Side-chain replacements in an antibody Fv against a UL30 family ribosomal protein

An arginine, flanked in its loop by another arginine and a lysine, lay at the heart of a basic site on the target, a UL30 family ribosomal protein. Both chains of an antibody Fv reached it. All structures and binding effects described here, however plausible, were computed and not measured.

Target sequence: MEETKKTKAKKESSFEKDLGENKNKIEHKPSHGSGKITVVIRIAGEVKVKPEVRETLDRLRLRRKYTCILVKTHDKALMGMVDRVKYHVSYGEIEKDILEKLIRARAMSVKKEKINAGDISDEIIKGKSLSDLGLKPFFRLHPPRGGIRSKIQYPKGVLGNNKQDINKLVERML

Starting Fv: VH: QITLKESGPTLVKPTQTLTLTCTFSGFSVSSRPLIASWIRQPPGKALEWLALIEYEDWTDNNPSLKSRLTVTKDTSKNQVVLTMTNMDPVDTATYYCARENEEGAFDYWGQGTLVTVSS VL: DIQMTQSPSSLSTSVGDRVTITCRASQGISEELAWYQQKPGKAPKLLIYEASTLQSGVASRFSGSGSGTDFTFTISSLQPEDVATYFCQQTDNDLPTFGQGTKLEIK

Folding the sequences together gives this model.
Amino acid sequence: MEETKKTKAKKESSFEKDLGENKNKIEHKPSHGSGKITVVIRIAGEVKVKPEVRETLDRLRLRRKYTCILVKTHDKALMGMVDRVKYHVSYGEIEKDILEKLIRARAMSVKKEKINAGDISDEIIKGKSLSDLGLKPFFRLHPPRGGIRSKIQYPKGVLGNNKQDINKLVERML
Amino acid sequence: QITLKESGPTLVKPTQTLTLTCTFSGFSVSSRPLIASWIRQPPGKALEWLALIEYEDWTDNNPSLKSRLTVTKDTSKNQVVLTMTNMDPVDTATYYCARENEEGAFDYWGQGTLVTVSS
Amino acid sequence: DIQMTQSPSSLSTSVGDRVTITCRASQGISEELAWYQQKPGKAPKLLIYEASTLQSGVASRFSGSGSGTDFTFTISSLQPEDVATYFCQQTDNDLPTFGQGTKLEIK
């Protein structure tokens, strides 16, 4: 009886130790776009004009033209940084099938090993970062096949939030 | 003014490990815009990119040589270091270090150092 | 890998002549191409990047053009000091590759 109580108390103490989690781990599920990923691509190459923009691009690892990163769509800090450079990048929510193509074509393993793009894309959607998965936290893309119509803001051009059309752009840059 | 200078042995025997250093002057290897590469040129032949290191110490190696190459950075000496294992006579070349501009071209080069691999 | 093929492999011409060297990429690289000059015993010197942008401090007789797979490097009026090997480099991805070079000589 007392050992049973200790086991139950241990179990309950474990739940109490996780006070931030004792509210129910299900209740701590991301409340926004769980699994939603924004891809951000450096398009405009002439950034020397404004030092603040250059610093933000460097912090995002978008120093070279046609470099690409993944951002969790609801990461307010990183998305705020993306907005600061919206005149130099194209971004939007990436679909799972396009994410898998991107990883298959362009992912770079830190260990220089072959990767399974399907498994990696699944883990990214679950919330893992590229770094968590042993990959470099950026991709280097080919210039868009067919060229760029205009380097102005979407929808008239390629820059800024392309929404779902970012998937077409990514596919042209693989 | 930015300058790069390679240093290391000029003669290496087969199977030995080559270590070359690239010393930067007028630029910090800790700088966020740093992407530094090692590039070699066999006598009379095309340049071959070997490896790079970035300001966050991310590295990448030419896939054809990947297991043989290690690039590191020594911020206290302002140096980038290449280590290449299991040298062979076909590795005889002039070895350069170079820095990329933001467009992926190499705008600063060291003078190069000839490394001869022979018995 | 993106392979870069230059033509011609060597060229002999006279001072004052127009020189044209071509570079072909094995796949489209937009305008992501650089041109270098290398004199004997010296490191390469960047002349042109982004296919046509002249590097600071480079003489205006040098120019570049092209996009996609076919690129051209031009010296409008050859000078004696231009004797060198010239080569292209694609800047499109994270595995830089170089042309085999064009050796330029004066007759």

Binder residues carry the prefix H: or L: for the heavy or light chain, and target residues carry none. Numbering is sequential along each chain and follows no antibody scheme. The central arginine, Arg64, initially formed a salt bridge with H:Glu100, rested against H:Ile35 and hydrogen-bonded to the backbone of L:Thr91. Each mutant was made from, and compared with, the best design up to that point, called the reference.

1. With L:p.Glu50Trp, the complex was predicted to form less readily. The glutamate, in CDR-L2, had made a salt bridge with Lys65, which a bulky, neutral indole could not reproduce. Losing that pairing was a plausible cause, but the mutant could not be placed reliably on the target, so its contacts remained unknown.

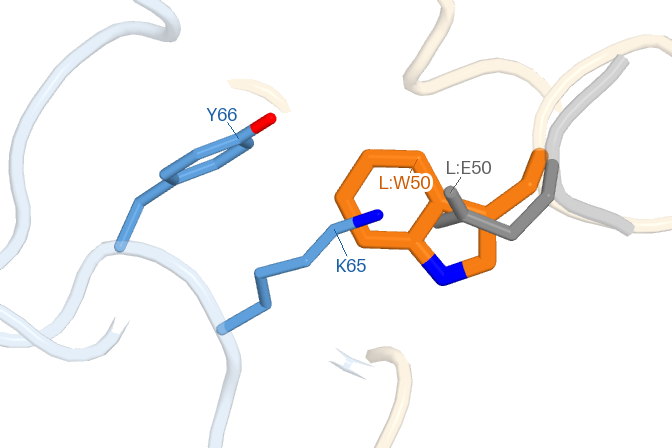
L:p.Glu50Trp laid onto the reference pose, with the old side chain gray, the new one orange, and target residues Lys65 and Tyr66 blue. Throughout, dashed lines are the polar contacts of just the one model drawn; the text follows the consensus of the predictions, so the two can differ.

2. H:p.Pro33Asp likely gave a poorer binder than the reference. This CDR-H1 proline had only grazed Arg63. An acid might have seemed well suited to that neighbour, but no dependable model of the complex emerged, and the contacts left the loss unexplained.

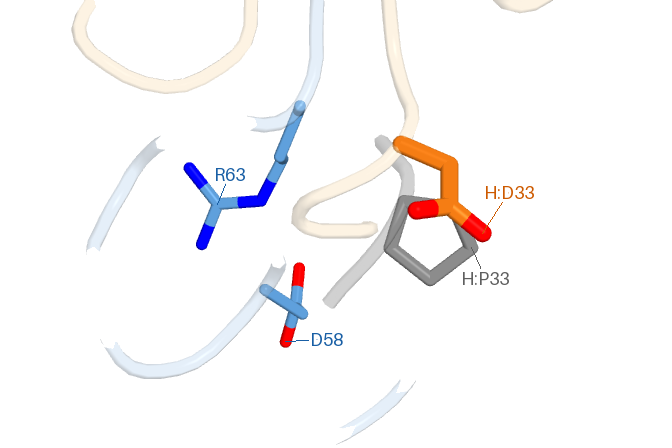
H:p.Pro33Asp with target residues Asp58 and Arg63.

3. Carrying H:p.Pro33Ser, the Fv was probably a stronger binder, and it became the reference. Serine lightly touched Asp58 as well as the proline's neighbour Arg63, while H:Arg32 came close to the like-charged Arg59. Neither change clearly explained the gain. A small, neutral side chain may have relaxed the loop without setting a negative charge beside Asp58, as aspartate would have done.

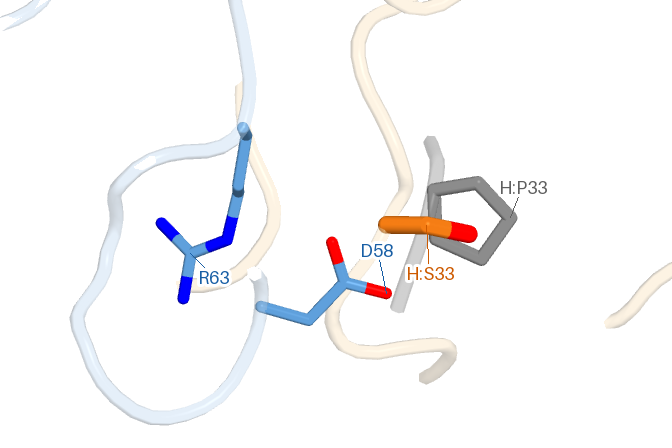
H:p.Pro33Ser with target residues Asp58 and Arg63.

4. The mutant H:p.Asn101Asp was computed to bind more strongly and was carried forward. Either residue at this CDR-H3 position merely brushed Arg64. Elsewhere, H:Arg32 regained its packing against Asp58, and L:Glu32 against Pro143. With no new salt bridge, the benefit may have come from longer-range attraction to the basic site.

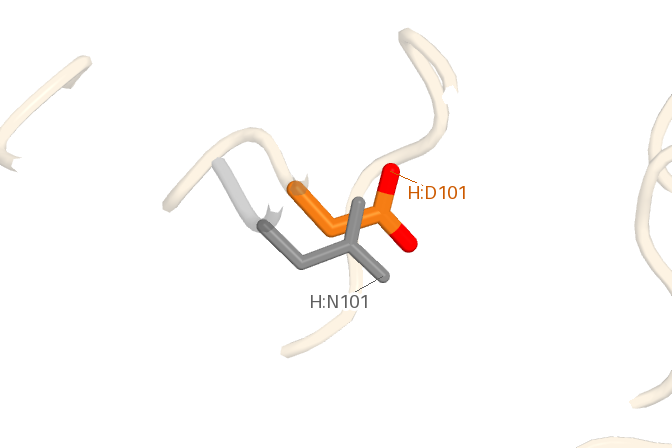
H:p.Asn101Asp, with no target residue near enough to be drawn.

5. After H:p.Arg32Lys, the complex was expected to form less readily. The CDR-H1 arginine had lain against Asp58 and Arg59. Lysine lost this packing but kept the backbone hydrogen bond to Arg63 and still placed a positive charge near Arg59. The broad guanidinium group apparently offered enough contact to offset the repulsion, and arginine was retained.

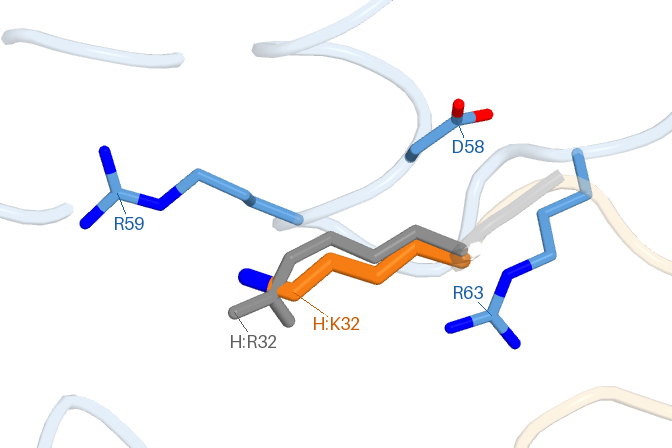
H:p.Arg32Lys with target residues Asp58, Arg59 and Arg63, the old binder laid onto the new pose.

6. H:p.Glu103Tyr made what was likely a better binder, and this became the reference. The CDR-H3 glutamate had touched Gly45 and formed a salt bridge with Lys65. Tyrosine packed against both and hydrogen-bonded to the backbone of Gly45 and Glu46. Meanwhile H:Glu100 gained packing against Arg64, and L:Glu32 lost its contact with Pro143. Because Lys65 had acidic partners on the light chain, trading one salt bridge for a ring and backbone hydrogen bonds was plausibly favorable.

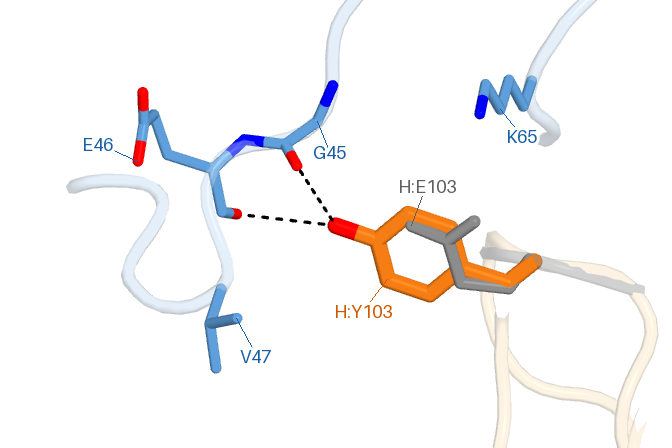
H:p.Glu103Tyr with target residues Gly45, Glu46, Val47 and Lys65, the old binder laid onto the new pose.

7. Bearing L:p.Asp94Leu, the Fv was probably a stronger binder, and the replacement was kept. In the reference, this CDR-L3 aspartate scarcely reached Arg106, whereas leucine lay against both Arg106 and Arg140. The adjacent L:Asn93 gained packing against Arg64 and Tyr66 and a hydrogen bond to the Lys65 backbone. Arginine offers an aliphatic stem as well as a charge, so leucine may have helped both through nonpolar contact and by seating its neighbour.

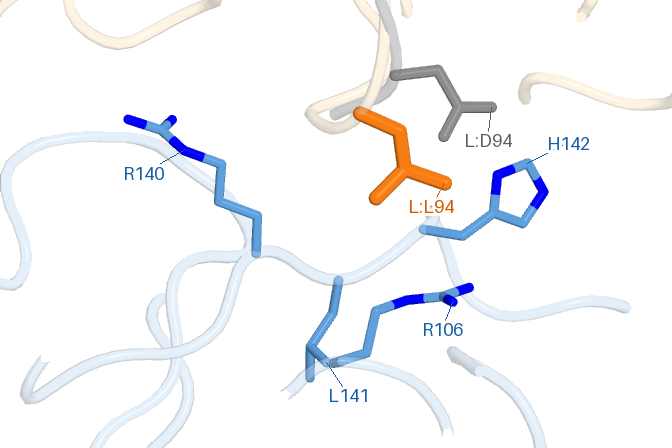
L:p.Asp94Leu with target residues Arg106, Arg140, Leu141 and His142.

8. The mutant L:p.Thr53Met was modelled to bind about as strongly as the reference, which stayed in place. The CDR-L2 threonine had skimmed Val47, and methionine skimmed Glu46 instead. The longer side chain seemed to find little to grip at this edge of the interface.

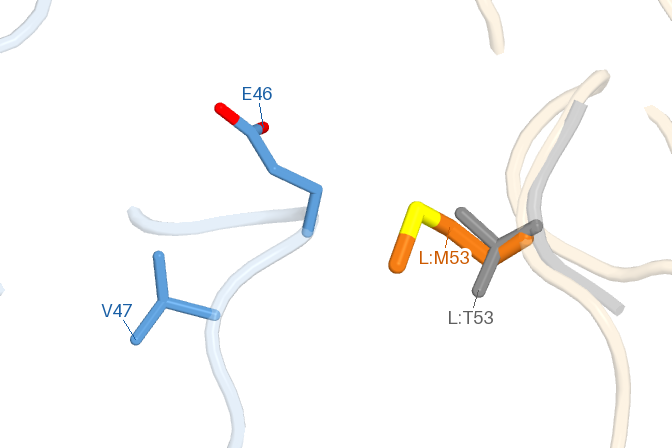
L:p.Thr53Met with target residues Glu46 and Val47.

9. With L:p.Asn93Thr, the complex was predicted to form far less readily. The CDR-L3 asparagine had hydrogen-bonded to Arg64, Arg140 and the backbone of Lys65 and Tyr66, while nestling against both arginines and Tyr66. Threonine kept only a glancing contact with Arg64. Although L:Glu50 gained packing against Lys65, the contacts of H:Ile35 with Arg64 and H:Glu56 with Arg61 loosened, and H:Glu54 lost its salt bridge to Arg63. The short, branched side chain presumably could not reach the amide's partners.

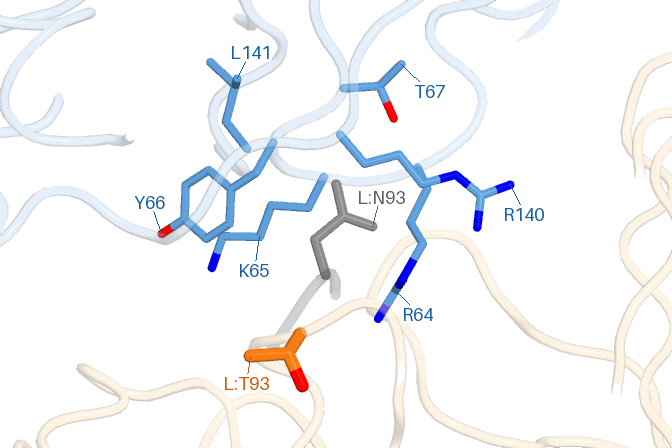
L:p.Asn93Thr with target residues Arg64 to Thr67, Arg140 and Leu141.

10. H:p.Glu54Tyr likely left binding on par with the reference and was not adopted. This CDR-H2 position gave up salt bridges to Arg63 and Arg140 but still rested on Phe138. Packing against Arg63 passed from H:Tyr55 to H:Ile35, and against Arg61 from H:Glu56 to H:Trp58, while H:Tyr103 lost its hydrogen bond to Glu46. The rearrangement may have compensated, though the contacts did not fully explain the tolerance.

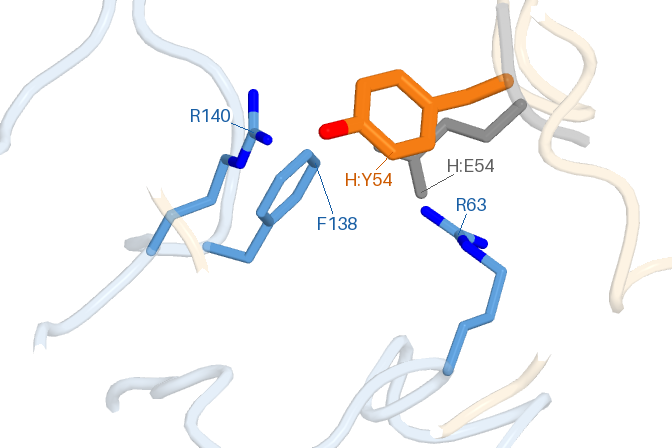
H:p.Glu54Tyr with target residues Arg63, Phe138 and Arg140.

11. Carrying L:p.Asp92Tyr, the Fv was probably a much weaker binder. Tyrosine preserved the CDR-L3 aspartate's packing against His142 and Pro143 but not its hydrogen bond to His142. The bond from the L:Gly28 backbone to His142 also vanished, as did packing of L:Glu32 against Tyr66 and H:Ile35 against Arg64. The large ring appeared to unsettle the surrounding loops.

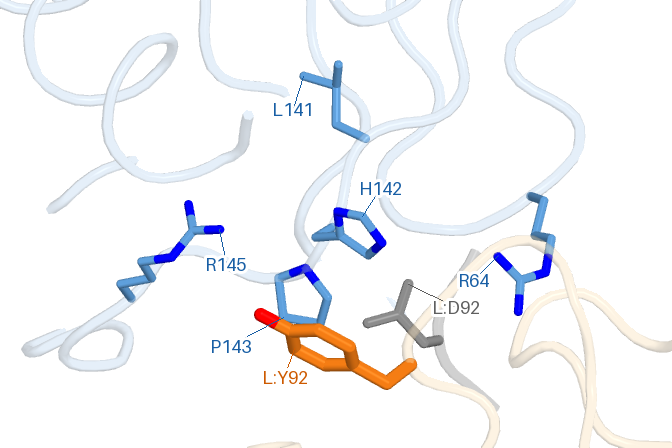
L:p.Asp92Tyr with target residues Arg64, Leu141, His142, Pro143 and Arg145.

12. The mutant L:p.Asn93Tyr was computed to bind more weakly than the reference. The asparagine's hydrogen-bond network gave way to packing against His142, while L:Asp92 ceased to lie against that histidine and L:Leu94 parted from Arg106. The ring was probably too large for the space the amide had occupied.

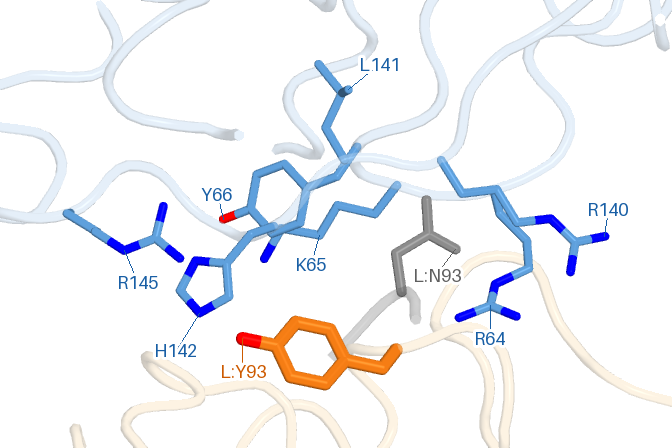
L:p.Asn93Tyr with target residues including Arg64, Tyr66, Arg140 and His142.

13. After L:p.Thr53Val, the complex was expected to form about as readily, and threonine was retained. Its faint contact with Val47 disappeared, and valine found no lasting partner. Together with the methionine mutant, this suggested that the position contributed little.

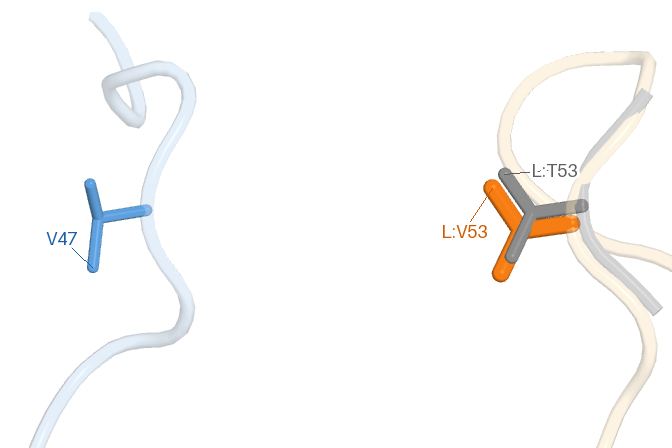
L:p.Thr53Val with target residue Val47.

14. L:p.Asn93Glu likely produced a far poorer binder. Glutamate held none of the asparagine's contacts, despite the nearby arginines. Also lost were the packing of H:Ile35 against Arg64, the salt bridge from H:Asp60 to Arg140 and the hydrogen bond from H:Tyr103 to Glu46. Complementary charge apparently could not make up for extra length and a missing hydrogen-bond donor.

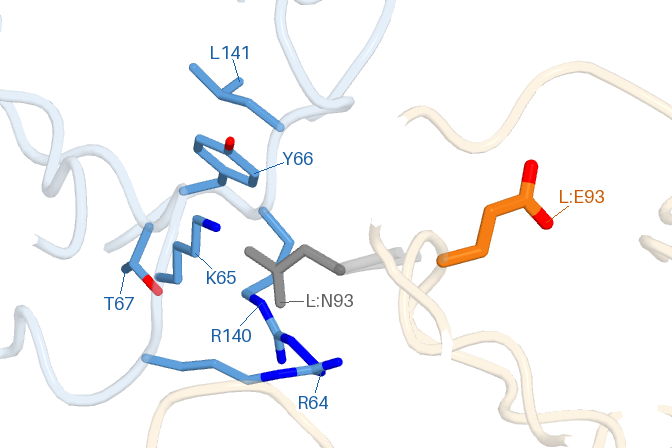
L:p.Asn93Glu with target residues Arg64 to Thr67, Arg140 and Leu141.

15. Bearing L:p.Asn93Asp, the Fv was probably a weaker binder than the reference. Though almost the same shape as asparagine, aspartate made no stable contact with the target. His142 lost its hydrogen bond with L:Gly28 and its packing with L:Asp92, and L:Leu94 left Arg106. This pointed to the neutral amide itself, which can donate hydrogen bonds to backbone carbonyls as a carboxylate cannot.

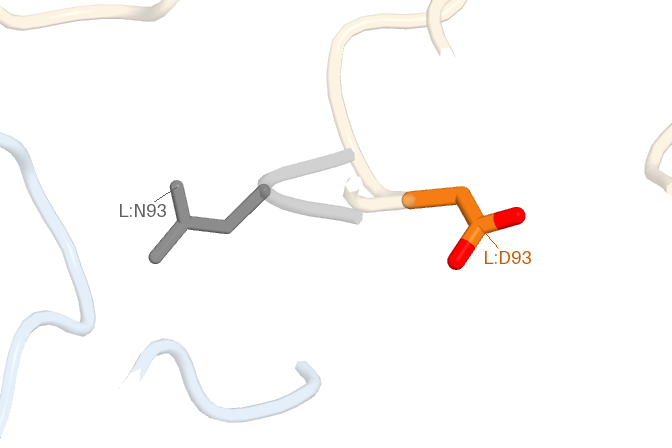
L:p.Asn93Asp, the old binder laid onto the new pose, with no target residue near enough to be drawn.

16. The mutant L:p.Asn93Leu was modelled to bind more weakly. Leucine found no persistent contact in place of the asparagine's network, and packing lapsed between H:Ile35 and Arg64 and between L:Leu94 and Arg106. A similar outline without polar groups seemed insufficient.

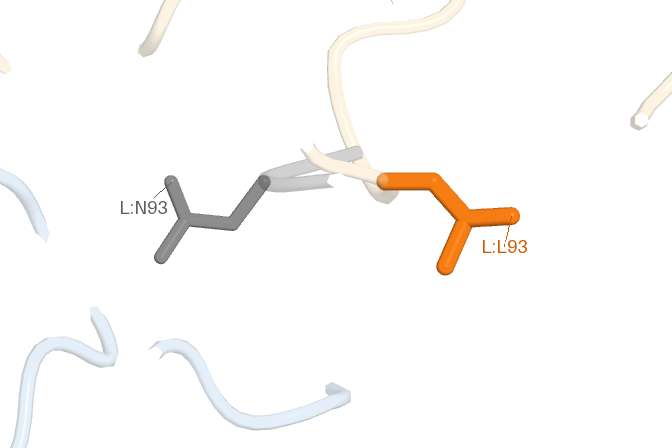
L:p.Asn93Leu, with no target residue near enough to be drawn.

17. With H:p.Thr59Asn, the complex was predicted to form about as readily, and the reference stood. Both residues at this CDR-H2 position hydrogen-bonded to Lys136 through their backbone, which probably explained why the exchange of side chains mattered so little.

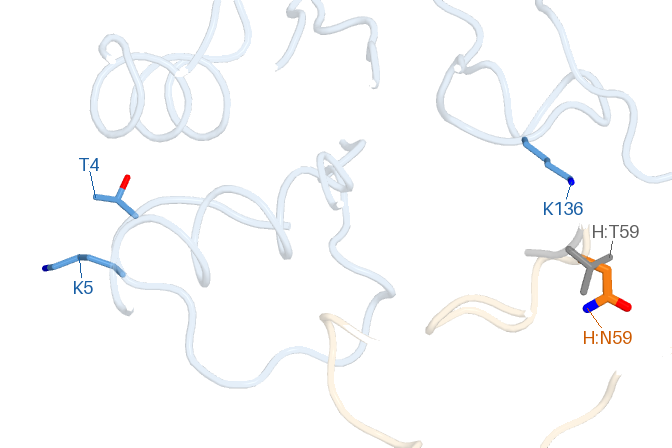
H:p.Thr59Asn with target residues Thr4, Lys5 and Lys136.

The highest-ranked design was mutant 7, which combined H:p.Pro33Ser + H:p.Asn101Asp + H:p.Glu103Tyr + L:p.Asp94Leu. It was predicted to bind far better than the starting Fv, and its interface was modelled with confidence.

Final Fv: VH: QITLKESGPTLVKPTQTLTLTCTFSGFSVSSRSLIASWIRQPPGKALEWLALIEYEDWTDNNPSLKSRLTVTKDTSKNQVVLTMTNMDPVDTATYYCAREDEYGAFDYWGQGTLVTVSS VL: DIQMTQSPSSLSTSVGDRVTITCRASQGISEELAWYQQKPGKAPKLLIYEASTLQSGVASRFSGSGSGTDFTFTISSLQPEDVATYFCQQTDNLLPTFGQGTKLEIK

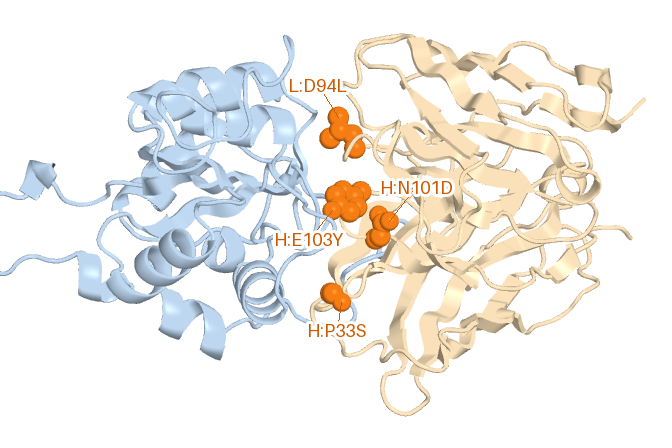
The whole final complex, with the target pale blue, the binder pale orange and the side chains that differ from the start as orange spheres.

Against this target, the predictions favored an acidic binding surface with a closely fitted CDR-L3. That loop did best with aspartate at L:92 to hydrogen-bond to His142, asparagine at L:93 to link Arg64, Arg140 and the target backbone, and leucine at L:94 to lie against Arg106 and Arg140. On the heavy chain, the preferred residues were tyrosine at H:103 against the Gly45 loop, arginine at H:32 for packing, a small, neutral serine at H:33 and aspartate at H:101. Around them, L:Glu32 and L:Glu50 paired with Lys65. H:Glu56, H:Asp60, H:Glu100 and H:Glu102 met other basic residues, and H:Trp58 covered Val110 and Lys136 to Phe138, although of these surrounding positions only L:50 was varied.

The replacements tried at L:53, H:54 and H:59 made little predicted difference. The models disfavored large aromatic rings at L:50 and L:92, lysine at H:32, aspartate at H:33 and every alternative tried at L:93. Even on so basic a site, they favored negative charge only in some positions, and elsewhere preferred a neutral side chain that packed or hydrogen-bonded well.